# Side-chain changes at the interface of a minibinder and a NifU family protein

The starting design was a helical minibinder of 63 residues that rested its first and third helices against a largely helical surface of its target, the SUF system NifU family Fe-S cluster assembly protein from Mesoplasma.

Target sequence: MTRDMKHDRQLLMDHYTKPENKGFNPNQKGYQKRLKSDSCADELTIQILSHDNVIDEIKFEGSACVIATSSFDLLINLLKGKNYTEAMDLLTTYEDMIQTGNINEEKLQDLVIFSNVHKQKNRWKCAQLGANGVIEFINSENIEK

Starting binder sequence: NMSEEEIYKMLEEMLYDFIRKMGITLSKDVIKKILDIALEEFKKNDLYPWMILDAFPRLIKEI

Modelled complex:
């Protein structure tokens, strides 16, 4: 199936300029962590709400580039409602695409817009900033259980 | 294959949408200057959506 480039441009524009998951839930604390890349000025703080090893909600705040913001917003929409095992599988599949260009559109859906990021290594950390934050959260939960 | 005119029109649509959604006001002269630079950059390169959109904040800052 051939992706519609006009649709992809609009989707990216919307998730960068008006991300759906930006803005913390003020009524719940959850897990919060500041994410910072050593190689760029991107700074995101994430909030994760979970129960019984299921991700309920992920929100973020901060300032980040187009890739970091829009890819994470799209990734969050796929992570919500998944248990930690499903989420880790999705996250590792996503990071494999960023690093190698391998595409699994059935799992990654609209995230495949970023498949060609693998050709620009200086963009990998931006593309993985949010994903690494969620992976760290899941790993910390598994180690302490 | 997109012609140079089709690329320019695509870039123009994206830039106007970007500045409107970001609440940025630019003069027609600045917009034209940004589009001329973007056209030269992208007429010989891949037209990945993230690559194009990433260029606009950079170009606005440089001008």
């Amino acid at each position: 199936m051939t992706r519609d480039m006009k649709h992809d441009r609009q989707l990216l524009m919307d998730h960068y300029t008006k991300p759906e998951n930006k803005g913390f839930n003020p009524n719940q604390k959850g897990y919060q962590k500041r994410l910072k890349s050593d190689s760029c000025a991107d700074e995101l703080t994430i909030q994760i709400l979970s129960h019984d090893n299921v991700i309920d909600e992920i929100k973020f705040e901060g300032s980040a580039c187009v890739i970091a913001t829009s890819s994470f917003d799209l990734l969050i929409n796929l992570l919500k409602g998944k248990n930690y095992t499903e989420a880790m599988d999705l996250l590792t599949t996503y990071e494999d695409m960023i690093q190698t260009g391998n595409i699994n559109e059935e799992k990654l859906q609209d995230l495949v817009i970023f498949s060609n990021v693998h050709k620009q290594k200086n963009r990998w950390k931006c593309a993985q900033l949010g994903a690494n934050g969620v992976i760290e959260f899941i790993n910390s939960e598994n180690i302490e259980k | 294959n997109m012609s140079e005119e089709e690329i320019y029109k695509m870039l123009e649509e994206m830039l106007y949408d970007f500045i409107r959604k970001m609440g940025i006001t630019l003069s027609k002269d600045v917009i034209k200057k940004i589009l001329d630079i973007a056209l030269e950059e992208f007429k010989k390169n891949d037209l990945y959506p993230w690559m194009i959109l990433d260029a606009f904040p950079r170009l606005i800052k440089e001008i």

Binder helix 1 lay along target R9, M13, D14, Y16 and T17. From helix 3, L53 met target L12, M13 and V66, W50 lay among target I67, F114, N116, V117 and Q120, and D54 paired with target R123. All structures and effects of mutations described here were computed rather than measured.

## 1. Positions 22 and 53

The first step changed the binder from M to F at position 22 and L to I at position 53, and predicted binding was impaired. Both residues kept their neighbours and added target Y16, so the contacts did not explain the decline. The starting design was retained.

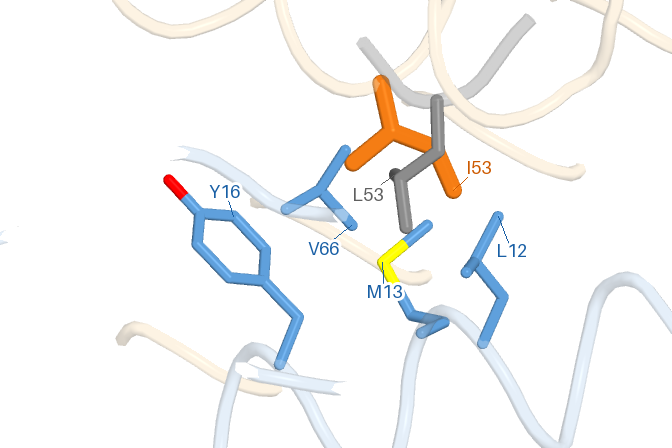
L to I at position 53 beside target L12, M13, Y16 and V66, with the old side chain gray, the new one orange and target residues blue. Dashes in these pictures mark polar contacts in a single prediction; only those that persist from model to model count as bonds in the text.

## 2. Positions 21 and 53

A variant with K to E at position 21 and L to F at position 53 was predicted to associate far less readily than the starting design. Binder residue 21 switched its salt bridge from target D14 to K18, while the bulkier F53 reached target R9. Contacts along helix 1 also shifted, and neither mutation was kept.

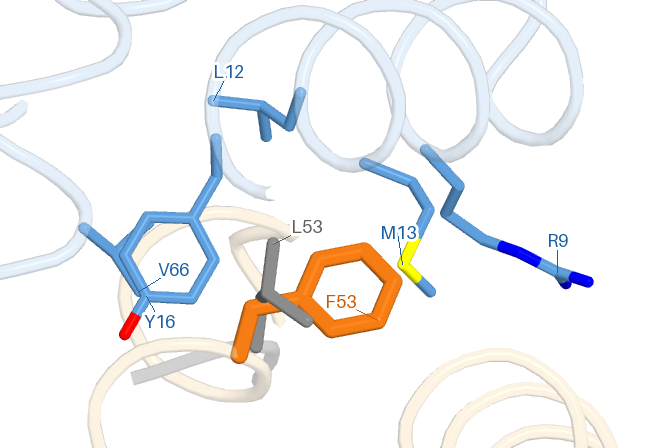
L to F at position 53, with target R9, L12, M13, Y16 and V66.

## 3. Position 21

With K to E at position 21 alone, the modelled binder held the target less firmly. The salt bridge again moved from target D14 to K18, and binder D17 left target M13. An acid near target D14 was plausibly unfavourable, and the larger decline in step 2 suggested that F53 had added its own cost.

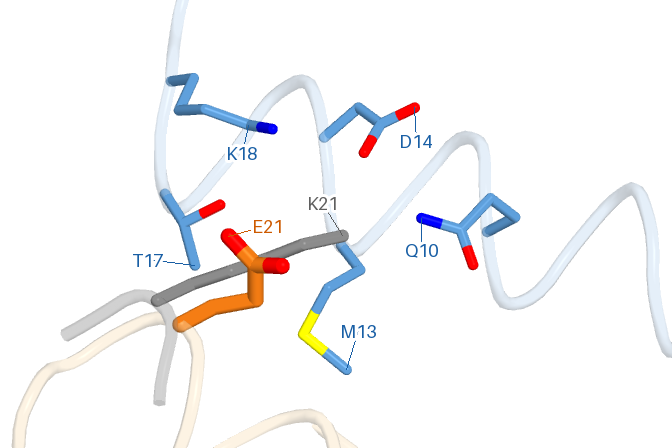
K to E at position 21, with target M13, D14, T17 and K18.

## 4. Positions 21 and 47

Changing K to R at position 21 and L to M at position 47 appeared to hurt predicted binding. Arginine preserved the bridge to target D14 and added a hydrogen bond to target T17, while either residue at 47 only grazed target M5. These contacts left the loss unexplained.

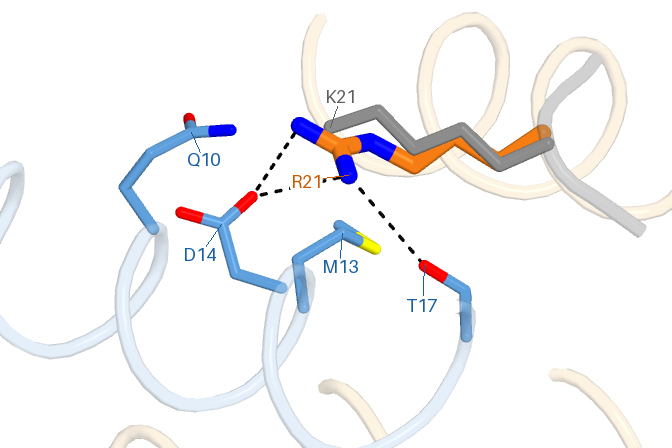
K to R at position 21, with target Q10, M13, D14 and T17.

## 5. Positions 1 and 49

After N to S at position 1 and P to D at position 49, predicted affinity increased, making this the best design so far. Proline had rested on target R9 and L12, whereas aspartate formed a salt bridge with that arginine. Binder D17 and W50 also gained hydrogen bonds. Residue 1 made no lasting contact, so charge pairing was a plausible explanation, although it was not isolated.

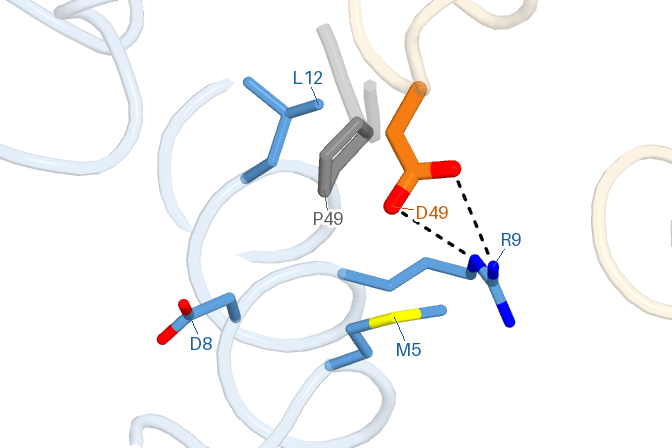
P to D at position 49, with target M5, D8, R9 and L12.

## 6. Positions 35 and 57

With L to V at position 35 and P to T at position 57, computed binding improved, and both were carried forward. Residue 35 stayed off the interface, and threonine touched target Y16 as proline had. Binder K21 gained contacts with target Q10 and M13. Removing a proline may have relaxed helix 3, but the two contributions could not be separated.

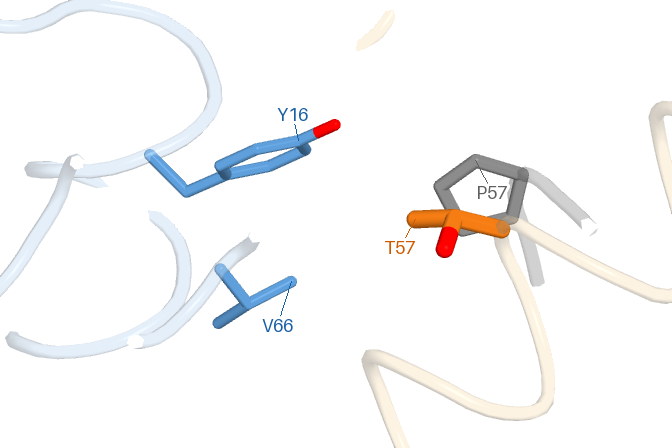
P to T at position 57, with target Y16 and V66.

## 7. Positions 21 and 48

The variant with K to Y at position 21 and Y to D at position 48 was expected to associate far less readily than the best design so far. Tyrosine touched target D14 but could not pair with its charge. Binder D48 gained a hydrogen bond to target N116, while binder W50 lost its own. Either mutation could have been responsible.

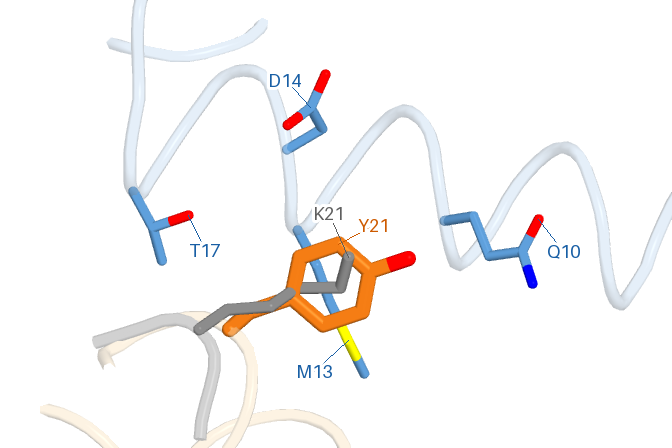
K to Y at position 21, with target Q10, M13, D14 and T17.

## 8. Positions 22 and 54

With M to T at position 22 and D to V at position 54, the binder was predicted to hold far less firmly. Methionine had touched target T17, and aspartate had bonded to target R123 and the backbone of target V66. A valine side chain could supply neither bond, but the variant could not be placed reliably, leaving the cause uncertain.

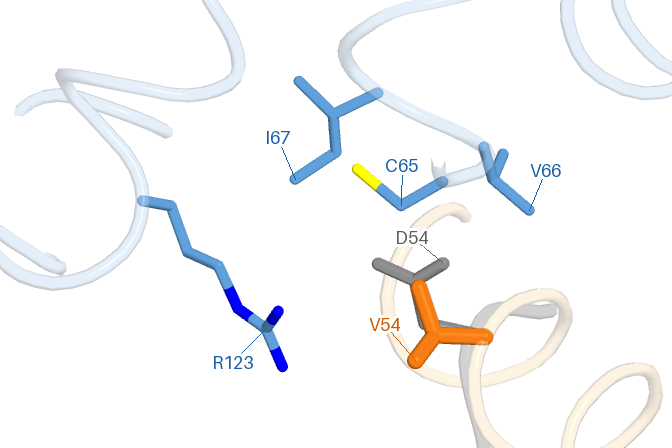
D to V at position 54, with target C65, V66, I67 and R123.

## 9. Position 53

Changing L to A at position 53 appeared to hurt predicted binding greatly. Leucine had spanned target L12, M13 and V66, whereas alanine reached only V66. The small methyl group probably left this hydrophobic patch underfilled.

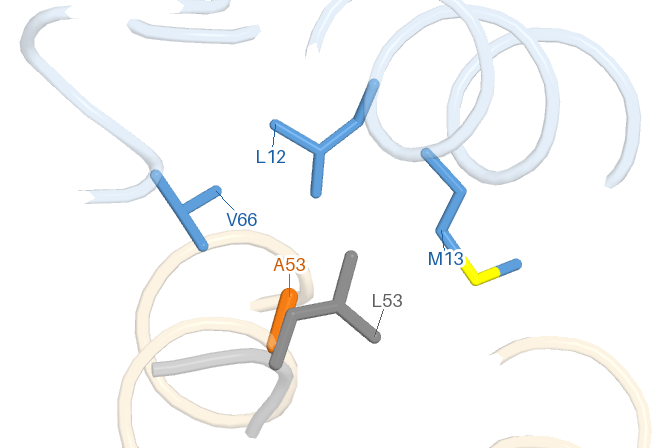
L to A at position 53, with target L12, M13 and V66.

## 10. Position 51

With M to D at position 51, predicted affinity increased, and the variant became the best design so far. Methionine had merely brushed target Q120. Aspartate hydrogen-bonded to it and joined binder D54 in pairing with target R123, suggesting that this polar, basic site suited a second carboxylate.

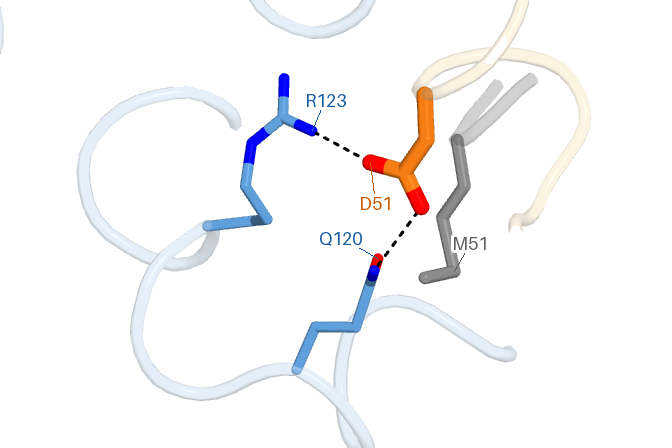
M to D at position 51, with target Q120 and R123.

## 11. Positions 50 and 51

After W to I at position 50 and D to Q at position 51, modelled binding was severely impaired. Isoleucine kept target L12, I67 and F114 but lost V66, N116, V117 and the hydrogen bond to Q120. Neutral glutamine gave up the bridge to target R123. Both losses probably mattered.

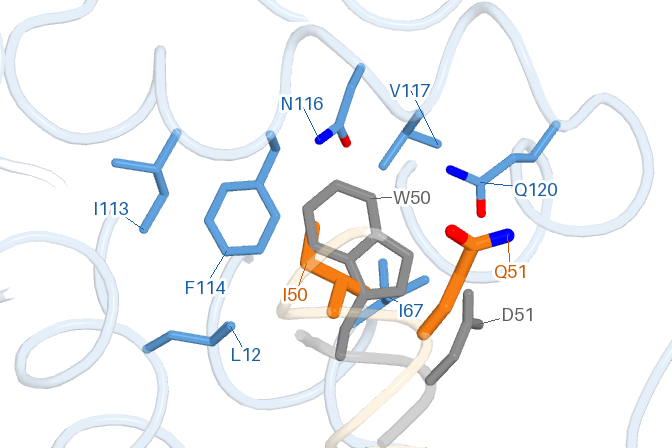
W to I at position 50 and D to Q at position 51, with target L12, I67, F114 and Q120.

## 12. Positions 17 and 51

A variant with D to Y at position 17 and D to Q at position 51 was predicted to associate less readily. The hydrogen bond from binder residue 17 moved from target Q10 to D14, and glutamine again lacked the bridge to target R123. This milder decline hinted that losing tryptophan had contributed in step 11.

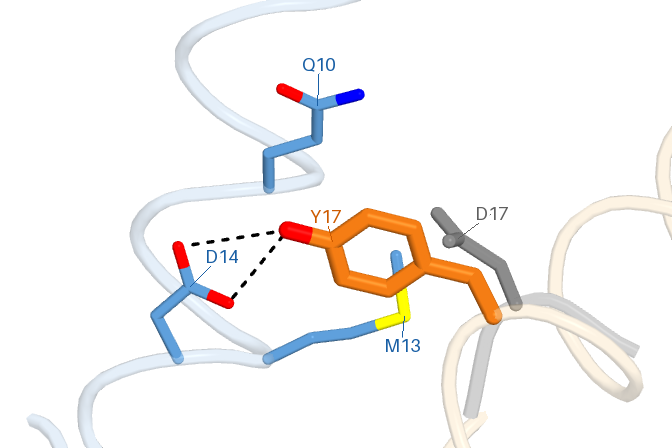
D to Y at position 17, with target Q10, M13 and D14.

## 13. Positions 17 and 50

With D to N at position 17 and W to F at position 50, the modelled binder held the target less firmly. Asparagine preserved the contacts of aspartate, but phenylalanine retained only target L12, I67 and V117 and could not hydrogen-bond to target Q120. The smaller ring was the likelier cause, though it was not tested alone.

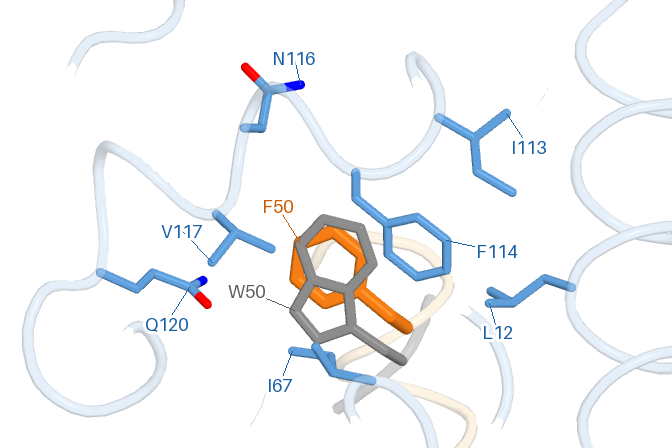
W to F at position 50, with target L12, I67, F114, V117 and Q120.

## 14. Position 51

Changing D to V at position 51 seemed to hurt computed binding. Valine only skimmed target Q120 and R123, forfeiting the hydrogen bond and salt bridge. This single mutation supported the inference that those polar bonds mattered.

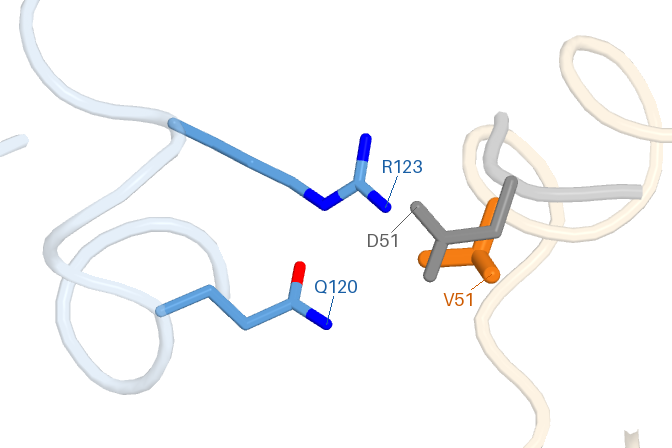
D to V at position 51, with target Q120 and R123.

## 15. Positions 14 and 51

After M to L at position 14 and D to T at position 51, predicted affinity decreased sharply. Leucine kept target R9 but lost M13, and threonine, although polar, bonded to neither target Q120 nor R123. Weakening both helices' contacts at once may have explained the size of the drop.

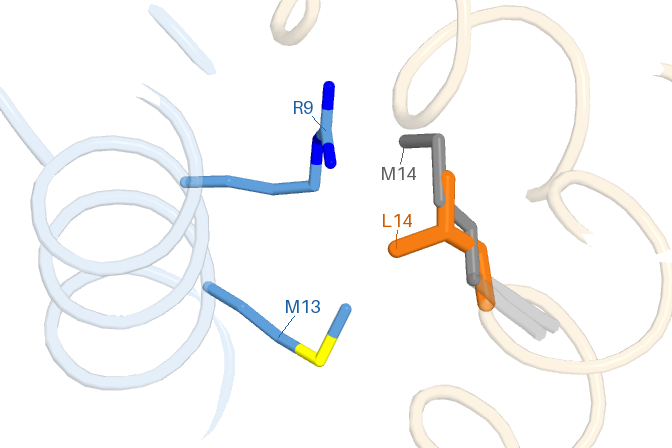
M to L at position 14, with target R9 and M13.

## 16. Positions 17 and 18

With D to Y at position 17 and F to D at position 18, predicted binding was greatly impaired, and no dependable arrangement emerged. Phenylalanine had covered target M13, Y16 and T17. Since binder Y17 had allowed a defined complex in step 12, suspicion fell on placing a charge against this largely nonpolar surface.

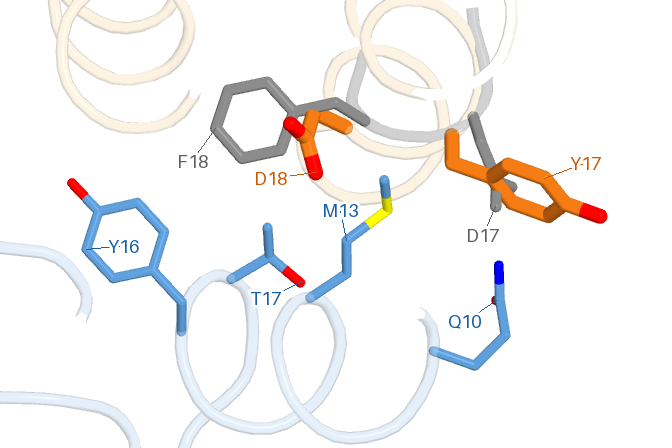
D to Y at position 17 and F to D at position 18, laid onto the earlier design's pose beside target Q10, M13, Y16 and T17.

## 17. Positions 53 and 54

The variant with L to D at position 53 and D to E at position 54 was predicted to associate far less readily. Its placement was too uncertain to assign contacts. A carboxylate probably suited target L12, M13 and V66 poorly, and the longer acid at 54 may have disturbed pairing with target R123.

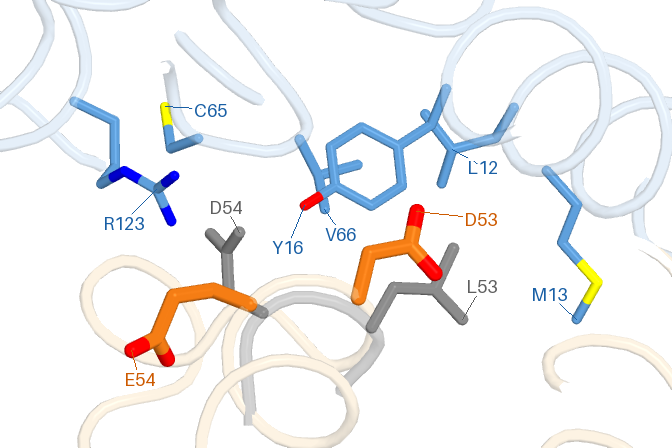
L to D at position 53 and D to E at position 54, laid onto the earlier design's pose beside target L12, M13, V66 and R123.

## The resulting design and the target's preferences

The best design overall came from step 10 and was predicted to bind far better than the start. It carried N to S at position 1, L to V at 35, P to D at 49, M to D at 51 and P to T at 57.

Final binder sequence: SMSEEEIYKMLEEMLYDFIRKMGITLSKDVIKKIVDIALEEFKKNDLYDWDILDAFTRLIKEI

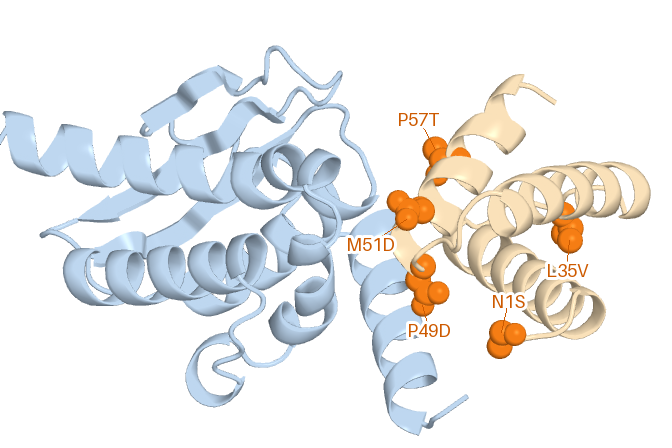
The final complex, with the target pale blue, the binder pale orange and side chains that differ from the start as orange spheres.

The predictions favoured a hydrophobic centre on the binder: leucine at 53 against target L12, M13 and V66, tryptophan at 50 across target I67, F114 and V117, and phenylalanine at 18, flanked by methionines at 14 and 22. Around it they favoured complementary charges, with aspartate at 49 for target R9, aspartates at 51 and 54 for target R123, and lysine at 21 for target D14. Binder D17 and T57 added hydrogen bonds to target Q10 and Y16.

Single mutations argued against shrinking residue 53, reversing the charge at 21 or making 51 nonpolar. Paired mutations argued less directly against smaller side chains at 50, acids at 18 or 53, and replacing aspartate at 54. Additional contacts alone did not ensure better predicted binding.